Editing a nanobody against a DUF4488 domain-containing protein from Flavobacterium

Target, DUF4488 domain-containing protein: MKKNIPFLLLFFICSVLPPINAQSNIKNKTNLLEGIWLFKGQKTSDKPEMGFVPMNTGVLKIISSDGKFTNFTPNPYKIIIGTDGIGHIESDSIYIESVKHSVIPSLIGKDNRLIYKLRDNFLYLKFFLEKNALNQDVNIWIEEVWEKAQMPHQYFSETIK

Starting nanobody, numbered sequentially along the chain: QVQLQESGGGLVQAGGSLRLSCTVSGRTFSNDLLGWFRQAAGKGREFVAAMRWDGSSTYHTDSVKGRFTISKDSAKNTMYLQMNSLKPEDTAVYYCAHMKLLSLYGVFLPIYNWGQGTQVTVSS

Here is the predicted structure of the unmutated complex.
């Protein structure tokens, strides 16, 4: 590695380091986030007074067992893919999305580092957004809430009662 | 379905002005974004300007800020792009676009429909 940075090592040694997790003992669990997820809303760092803003827009995120992810939006006439690529879990709190295609040009070909929390049927994602889809500087933290698709009562494994 | 029809393109000398129009037919647009993109020869489409149809926000790319003004006439269901101080690098096909702002900062900003485009050519 070109950079054996003492600066980075100092962050890991200091008692105020980022949350310690079992990164050295983590087995690859790329399917932990597998599912179909419905966007529920977001919170942004530049408007803390608004808090979480519910947004019932129908935006979906699909994460497959092989780590492929796709975000897309509904439309009466067509489905529009917003961002897709390959994701993997780096630690108990970090999910990396390697973006192949996006409506946000500044994300293309880059690793988007998301802080994640999985609780019940909800996925919480937090990431830094430099530019919006109109290529304007925003430089804010975004927190998103996603709800997992529910299994139907009668699906492949049960007989209709 | 929303339909978009551009007009007002043409040939103009550098420093001149043009006003593009985008007439919208179909659904109402109270919470939608309508805007302009342009495509120079051999390049992808790039954002130029947009507005929320309720008038609450306007957006411009840096290269046109102060020179281009987006506006609307709600009675005519028409959006305008007033282009002043035109430069040769503004030469492109200009497209009207219908978008929906599905997130606070455009994280989810699908483009649902395009117009057919109108050519703007700025001669030096």
């Amino acid at each position: 590695m070109k950079k054996n940075i003492p600066f980075l090592l100092l962050f890991f040694i200091c008692s105020v380091l980022p949350p310690i997790n079992a990164q050295s003992n983590i087995k690859n669990k790329t399917n932990l986030l597998e599912g179909i997820w419905l966007f529920k809303g977001q919170k942004t760092s530049d408007k803390p007074e608004m808090g979480f803003v519910p947004m019932n827009t129908g935006v979906l995120k699909i994460i497959s067992s092989d780590g492929k992810f796709t975000n897309f939006t509904p439309n009466p006439y067509k489905i529009i893919i917003g961002t897709d690529g390959i994701g993997h879990i780096e630690s108990d709190s970090i999910y990396i999305e390697s973006v192949k295609h996006s409506v946000i040009p500044s994300l293309i070909g880059k690793d988007n580092r998301l802080i994640y929390k999985l609780r019940d049927n909800f996925l919480y994602l937090k990431f830094f957004l430099e530019k919006n889809a109109l290529n304007q500087d925003v430089n804010i933290w975004i927190e998103e809430v996603w709800e997992k698709a529910q299994m139907p009562h009668q699906y492949f494994s049960e007989t209709i009662k | 379905q929303v339909q978009l029809q551009e007009s007002g393109g043409g040939l103009v000398q550098a420093g001149g002005s043009l006003r593009l129009s985008c007439t919208v037919s179909g659904r109402t647009f109270s919470n939608d974004l309508l805007g302009w993109f342009r495509q120079a020869a051999g390049k992808g489409r790039e954002f130029v300007a947009a507005m929320r149809w309720d008038g609450s926000s306007t957006y411009h790319t840096d290269s046109v800020k102060g020179r281009f003004t987006i506006s609307k006439d709600s009675a005519k269901n028409t959006m305008y792009l007033q282009m002043n101080s035109l430069k040769p690098e503004d030469t492109a096909v200009y497209y009207c676009a219908h978008m929906k702002l599905l997130s606070l900062y455009g994280v989810f900003l699908p483009i649902y429909n395009w117009g057919q485009g109108t050519q703007v050519t700025v001669s030096s």

Both the structures and the binding changes described here come from a computational model judging predicted interfaces; nothing was measured in a laboratory.

1. The first mutant carried W53A, in CDR2 of the nanobody, and the edit is predicted to be severely damaging. That is hard to explain from contacts, because Trp53 had no steady contact with the target in the starting design. Alanine removes a large aromatic side chain, but the model gave no dependable placement for the mutant, so what was lost remains unclear. The starting design stayed the parent sequence.

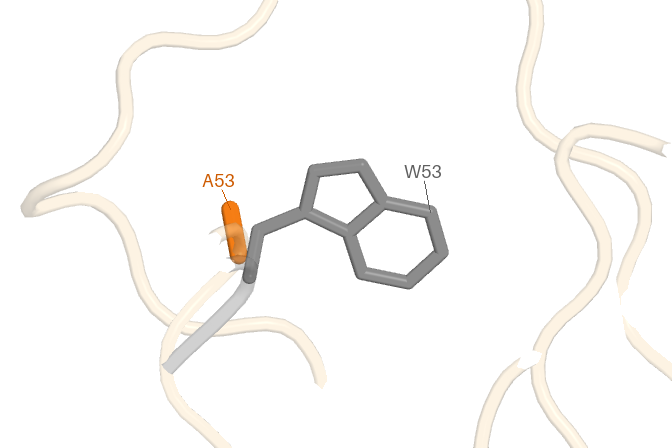
W53A laid onto the earlier design's pose, with the old side chain in gray and the new one in orange; no target residue, which would be blue, is close enough to be drawn. Throughout, dashed lines are the polar contacts of just the one model drawn; a bond that most other predictions lack is treated as absent in the text.

2. Next came L102T, in CDR3. Predicted affinity decreases sharply. In the parent sequence, the binder's Leu102 sat against the target's Thr57, Val59 and Thr73, filling a small, mostly nonpolar patch. Threonine is shorter and carries a hydroxyl, so it probably fills that patch less well. The mutant's own pose was too uncertain to show which contacts survived, and leucine was kept.

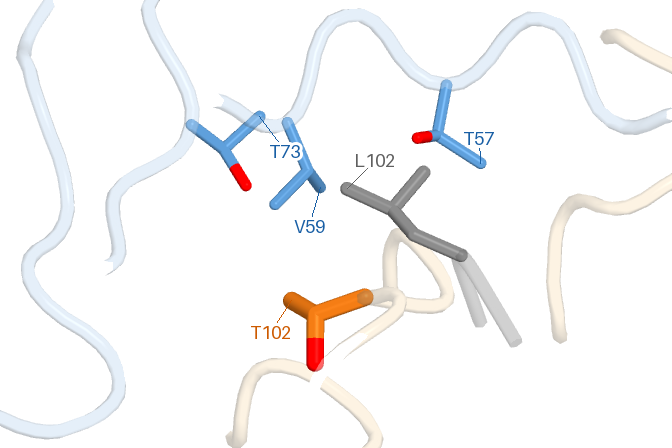
L102T in CDR3, with target residues Thr57, Val59 and Thr73.

3. Y59L replaced a CDR2 tyrosine with leucine, and it is expected to hurt binding badly. Tyr59 had rested on the target's Leu134 and Gln136, one greasy neighbor and one polar one. Leucine is also hydrophobic, but it lacks the aromatic ring and the hydroxyl, which may be why it was a poor substitute beside that mixed pair. The model found no reliable arrangement for this mutant either, and the parent sequence was unchanged.

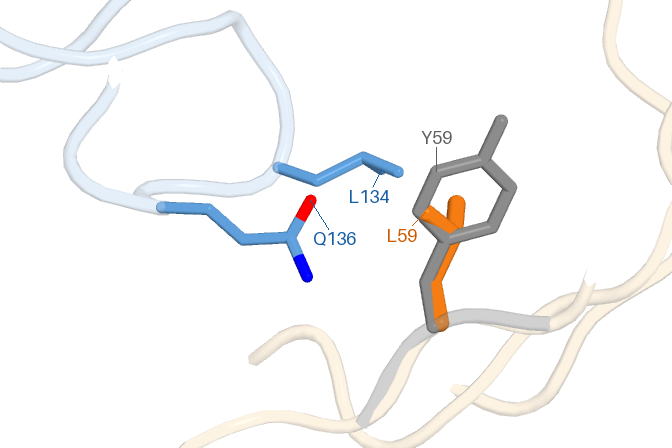
Y59L laid onto the earlier design's pose, with target residues Leu134 and Gln136.

4. P110L, in CDR3, is predicted to be advantageous, by a clear margin. The local contacts do not account for it: Pro110 had packed against the target's Thr73 and Ile80, whereas Leu110 made only light contact with Thr73 and Asn75. Nearby Tyr112 also lost its packing on Asn75 and Ile80. Elsewhere in the loop, though, the backbone of Tyr105 gained a hydrogen bond to the target's Asn132, and Gly106 gained a backbone-to-backbone one with Ala133. Perhaps replacing rigid proline let the loop settle into these bonds. P110L was carried forward into the parent sequence.

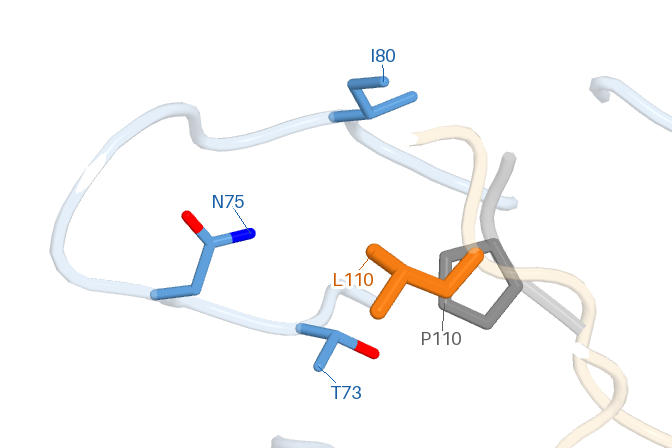
P110L in CDR3, with target residues Thr73, Asn75 and Ile80.

5. With P110L in place, F108H was tried in the same loop, and predicted affinity increases again, plainly. Phe108 had packed on the target's Phe39, Val59 and Trp146. His108 kept all three neighbors and added Glu144, which it both touched and hydrogen-bonded. Histidine is aromatic yet polar, so it could plausibly stay among the rings while also satisfying the acid. The backbone of Leu102 gained a hydrogen bond to Thr57 as well. F108H joined P110L in the parent sequence.

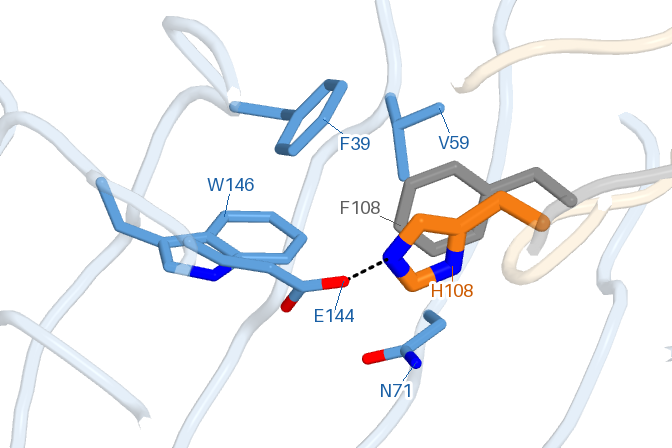
F108H in CDR3, with target residues Phe39, Val59, Asn71, Glu144 and Trp146.

6. L102N returned to a position already tested with threonine, and the result is predicted to be strongly damaging. Asn102 still lay against the target's Thr57 and Val59 and made a side-chain hydrogen bond to Thr73. However, the backbone hydrogen bond to Thr57 disappeared, and neighboring Ser103 lost its packing on Phe39. As with threonine, a polar side chain had replaced a hydrophobic one, and the new hydrogen bond apparently did not make up for that. Leu102 stayed.

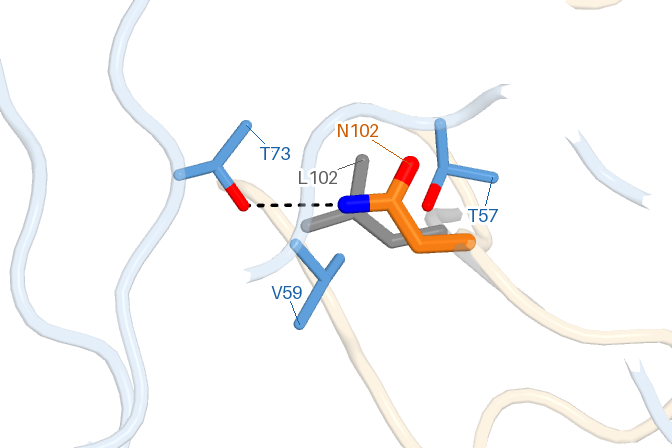
L102N in CDR3, with target residues Thr57, Val59 and Thr73.

7. V107R put a long, positively charged side chain in CDR3, and it is expected to hurt. Val107 had packed on the target's Phe127. Arg107 kept that contact, added Leu129 and Glu144, and formed a salt bridge with Glu144, but it also came close to the target's Lys61, which carries the same charge. Meanwhile, the backbone hydrogen bonds from Leu102 to Thr57 and from Tyr105 to Asn132 were lost, as was the packing of His108 on Phe39. One likely reading is that the salt bridge cost more in the surrounding loop than it returned. The edit was dropped.

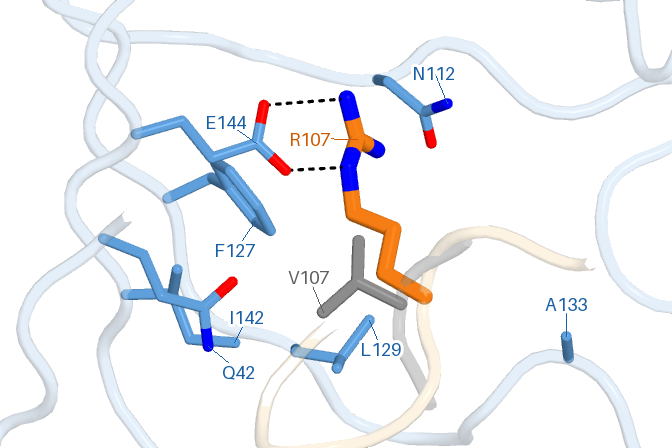
V107R in CDR3, with target residues including Phe127, Leu129 and Glu144.

8. N31T, in CDR1, is predicted to be tolerated, with essentially no change. Neither asparagine nor threonine had a steady contact with the target, and both are small, polar and uncharged. Gln1, at the start of the nanobody, picked up packing and a backbone hydrogen bond to the target's Tyr77, without a visible benefit overall. The parent sequence kept Asn31.

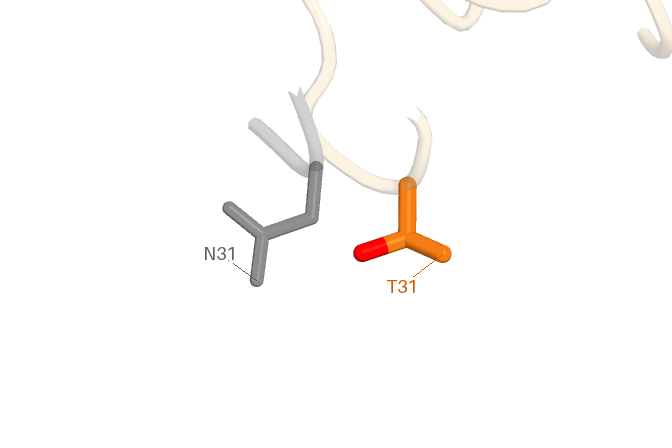
N31T in CDR1, with no target residue close enough to be drawn.

9. R27G, also in CDR1, made little difference to predicted affinity. Arg27 had no steady contact with the target, and neither did its glycine replacement, so even removing a charged side chain had little to disturb. Gln1 again came to rest on the target's Tyr77. Arg27 was retained.

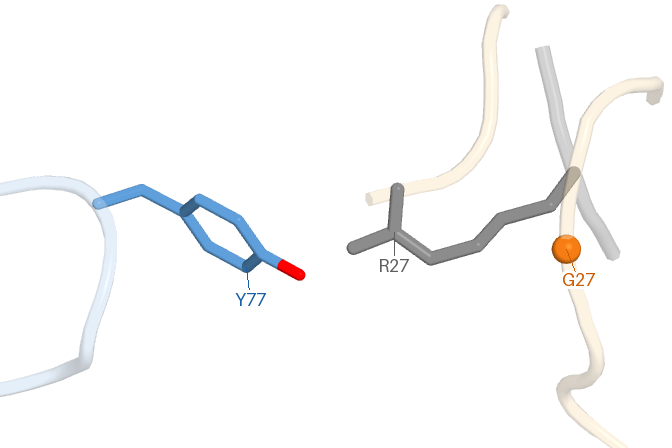
R27G in CDR1, with target residue Tyr77.

10. S103D, in CDR3, is expected to help, by a clear margin. Ser103 had only packed on the target's Phe39. Asp103 kept that contact and also reached Gln42, both packing on it and forming a hydrogen bond with it. The longer, acidic side chain probably gives the polar glutamine a better partner than serine did. The parent sequence now held P110L, F108H and S103D.

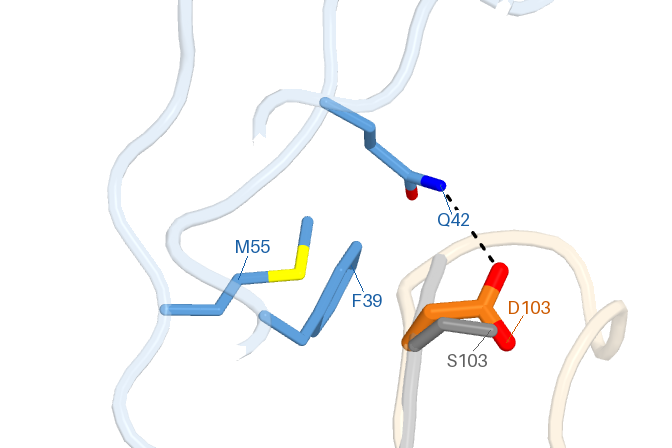
S103D in CDR3, with target residues Phe39, Gln42 and Met55.

11. D103Y then tested a large aromatic at the same position, and a steep fall in affinity is predicted. Asp103 had been packing on the target's Phe39 and Gln42 while hydrogen-bonding Gln42. Tyrosine is much bulkier and has no acid group, so it may not fit where the smaller side chains did. No trustworthy pose emerged to show where the ring would go. Asp103 stayed.

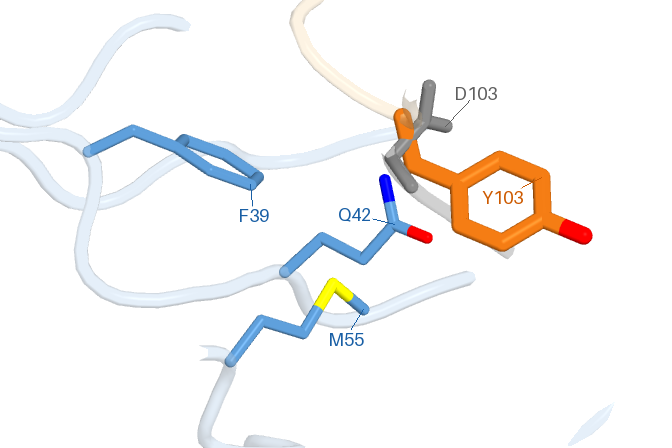
D103Y laid onto the earlier design's pose, with target residues Phe39, Gln42 and Met55.

12. Y105K, in CDR3, is predicted to be damaging, though less drastically. Tyr105 had packed on the target's Thr44, Asp46, Val138 and Ile140, with a side-chain hydrogen bond to Asp46. Lys105 turned that hydrogen bond into a salt bridge, kept Thr44 and Ile140, and touched Ile142, but lost its packing on Val138 and Asp46. The backbone hydrogen bond to Asn132 survived. It seems the aromatic ring was worth more here than the added charge pairing. The tyrosine was kept.

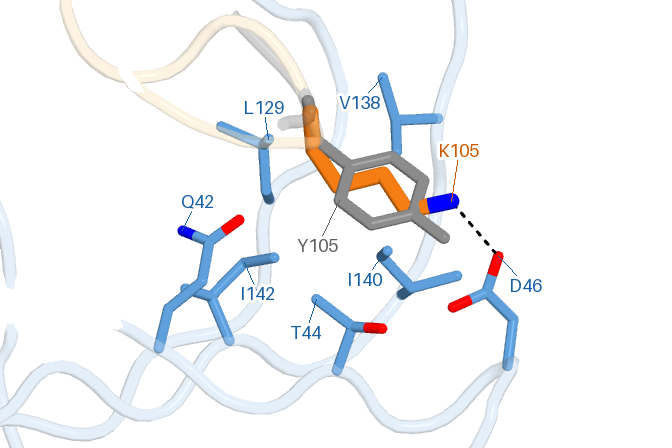
Y105K in CDR3, with target residues including Thr44, Asp46, Val138, Ile140 and Ile142.

13. G106P changed the neighboring residue, and predicted affinity decreases heavily. Gly106 has no side chain to offer; its contribution was a backbone-to-backbone hydrogen bond with the target's Ala133. Proline is far more rigid than glycine, so the loop may no longer have been able to hold the shape that bond needed. The mutant's placement could not be trusted, and the edit was set aside.

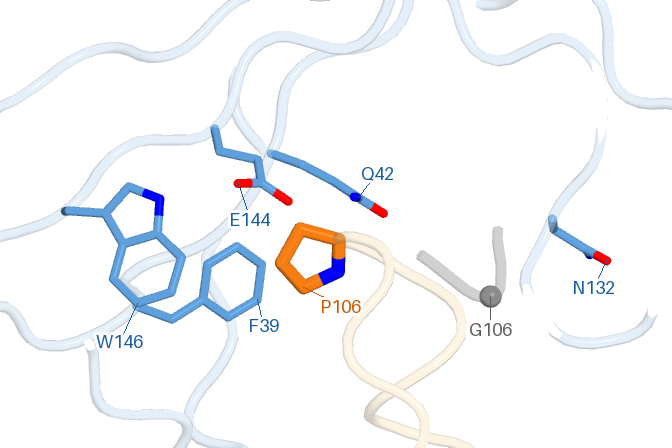
G106P laid onto the earlier design's pose, with target residues including Asn132, Glu144 and Trp146.

14. V107P is likewise predicted to be highly damaging. Val107 had been packing on the target's Phe127. Proline is nonpolar too, so lost greasiness is an unlikely culprit; its rigidity in the middle of the loop is a more plausible one. With no dependable pose, that remains a guess. Val107 remained in the parent sequence.

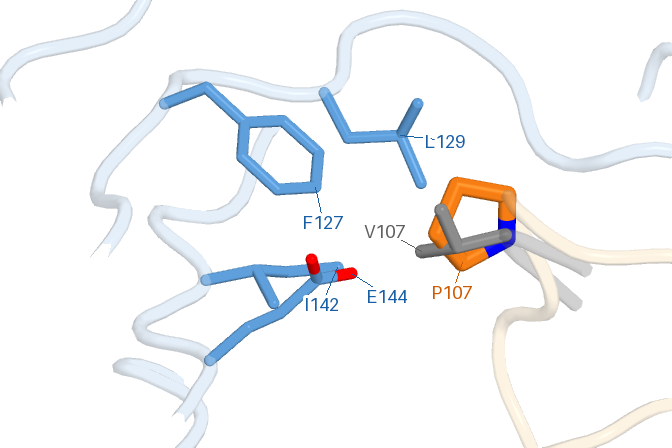
V107P in CDR3, with target residues Phe127, Leu129, Ile142 and Glu144.

15. I111D placed an acid near the end of CDR3, and it is expected to hurt binding greatly. Ile111 had packed on the target's Val103, a hydrophobic pairing. Aspartate is charged and smaller, a poor match for that neighbor. The model could not place the mutant with confidence, and isoleucine was kept.

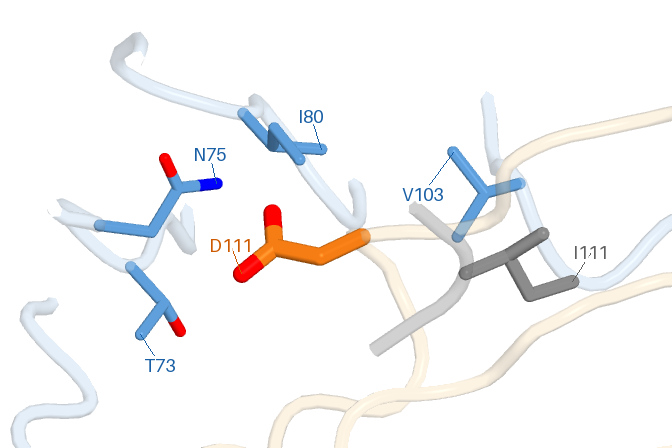
I111D laid onto the earlier design's pose, with target residues Thr73, Asn75, Ile80 and Val103.

The overall best design is therefore the starting nanobody with P110L, F108H and S103D, and its predicted affinity is much higher than the starting design's.

Final nanobody: QVQLQESGGGLVQAGGSLRLSCTVSGRTFSNDLLGWFRQAAGKGREFVAAMRWDGSSTYHTDSVKGRFTISKDSAKNTMYLQMNSLKPEDTAVYYCAHMKLLDLYGVHLLIYNWGQGTQVTVSS

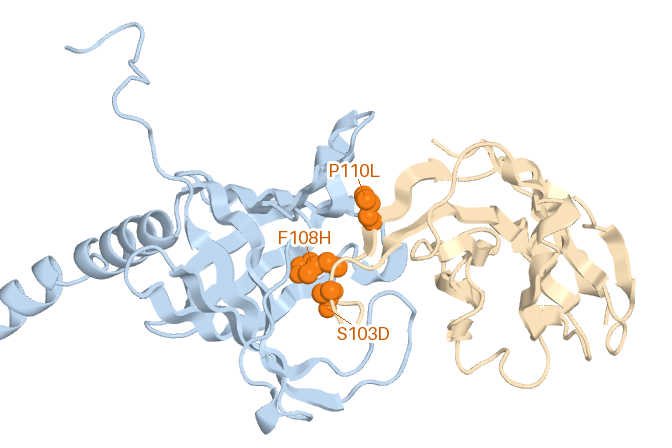
The whole final complex, with the target in pale blue, the binder in pale orange, and the side chains that differ from the start as orange spheres.

What this target wants from a binder, as far as these predictions go, is a CDR3 loop that mixes greasy and polar side chains in the right places. They favor leucine at 102, against Thr57, Val59 and Thr73, since both polar replacements fared badly. At 103 they favor a compact acid that can reach Gln42, over serine and especially over tyrosine. Position 105 calls for tyrosine beside Asp46 and its hydrophobic neighbors; lysine's charge was not enough. At 108, histidine suits the mix of Phe39, Trp146 and Glu144 better than phenylalanine.

Small or hydrophobic residues are favored elsewhere in the loop: glycine at 106, valine at 107 against Phe127, and isoleucine at 111 against Val103. Leucine beat proline at 110, though its own contacts do not show why. In CDR2, Tyr59 is worth keeping over Leu134 and Gln136, and so is Trp53, for reasons the contacts leave open. Positions 27 and 31 in CDR1 appear free to vary, at least for the single change tried at each.

The edits to avoid are proline at 106 or 107, an acid at 111, and new charges added for the sake of a salt bridge if they disturb packing or backbone hydrogen bonds nearby.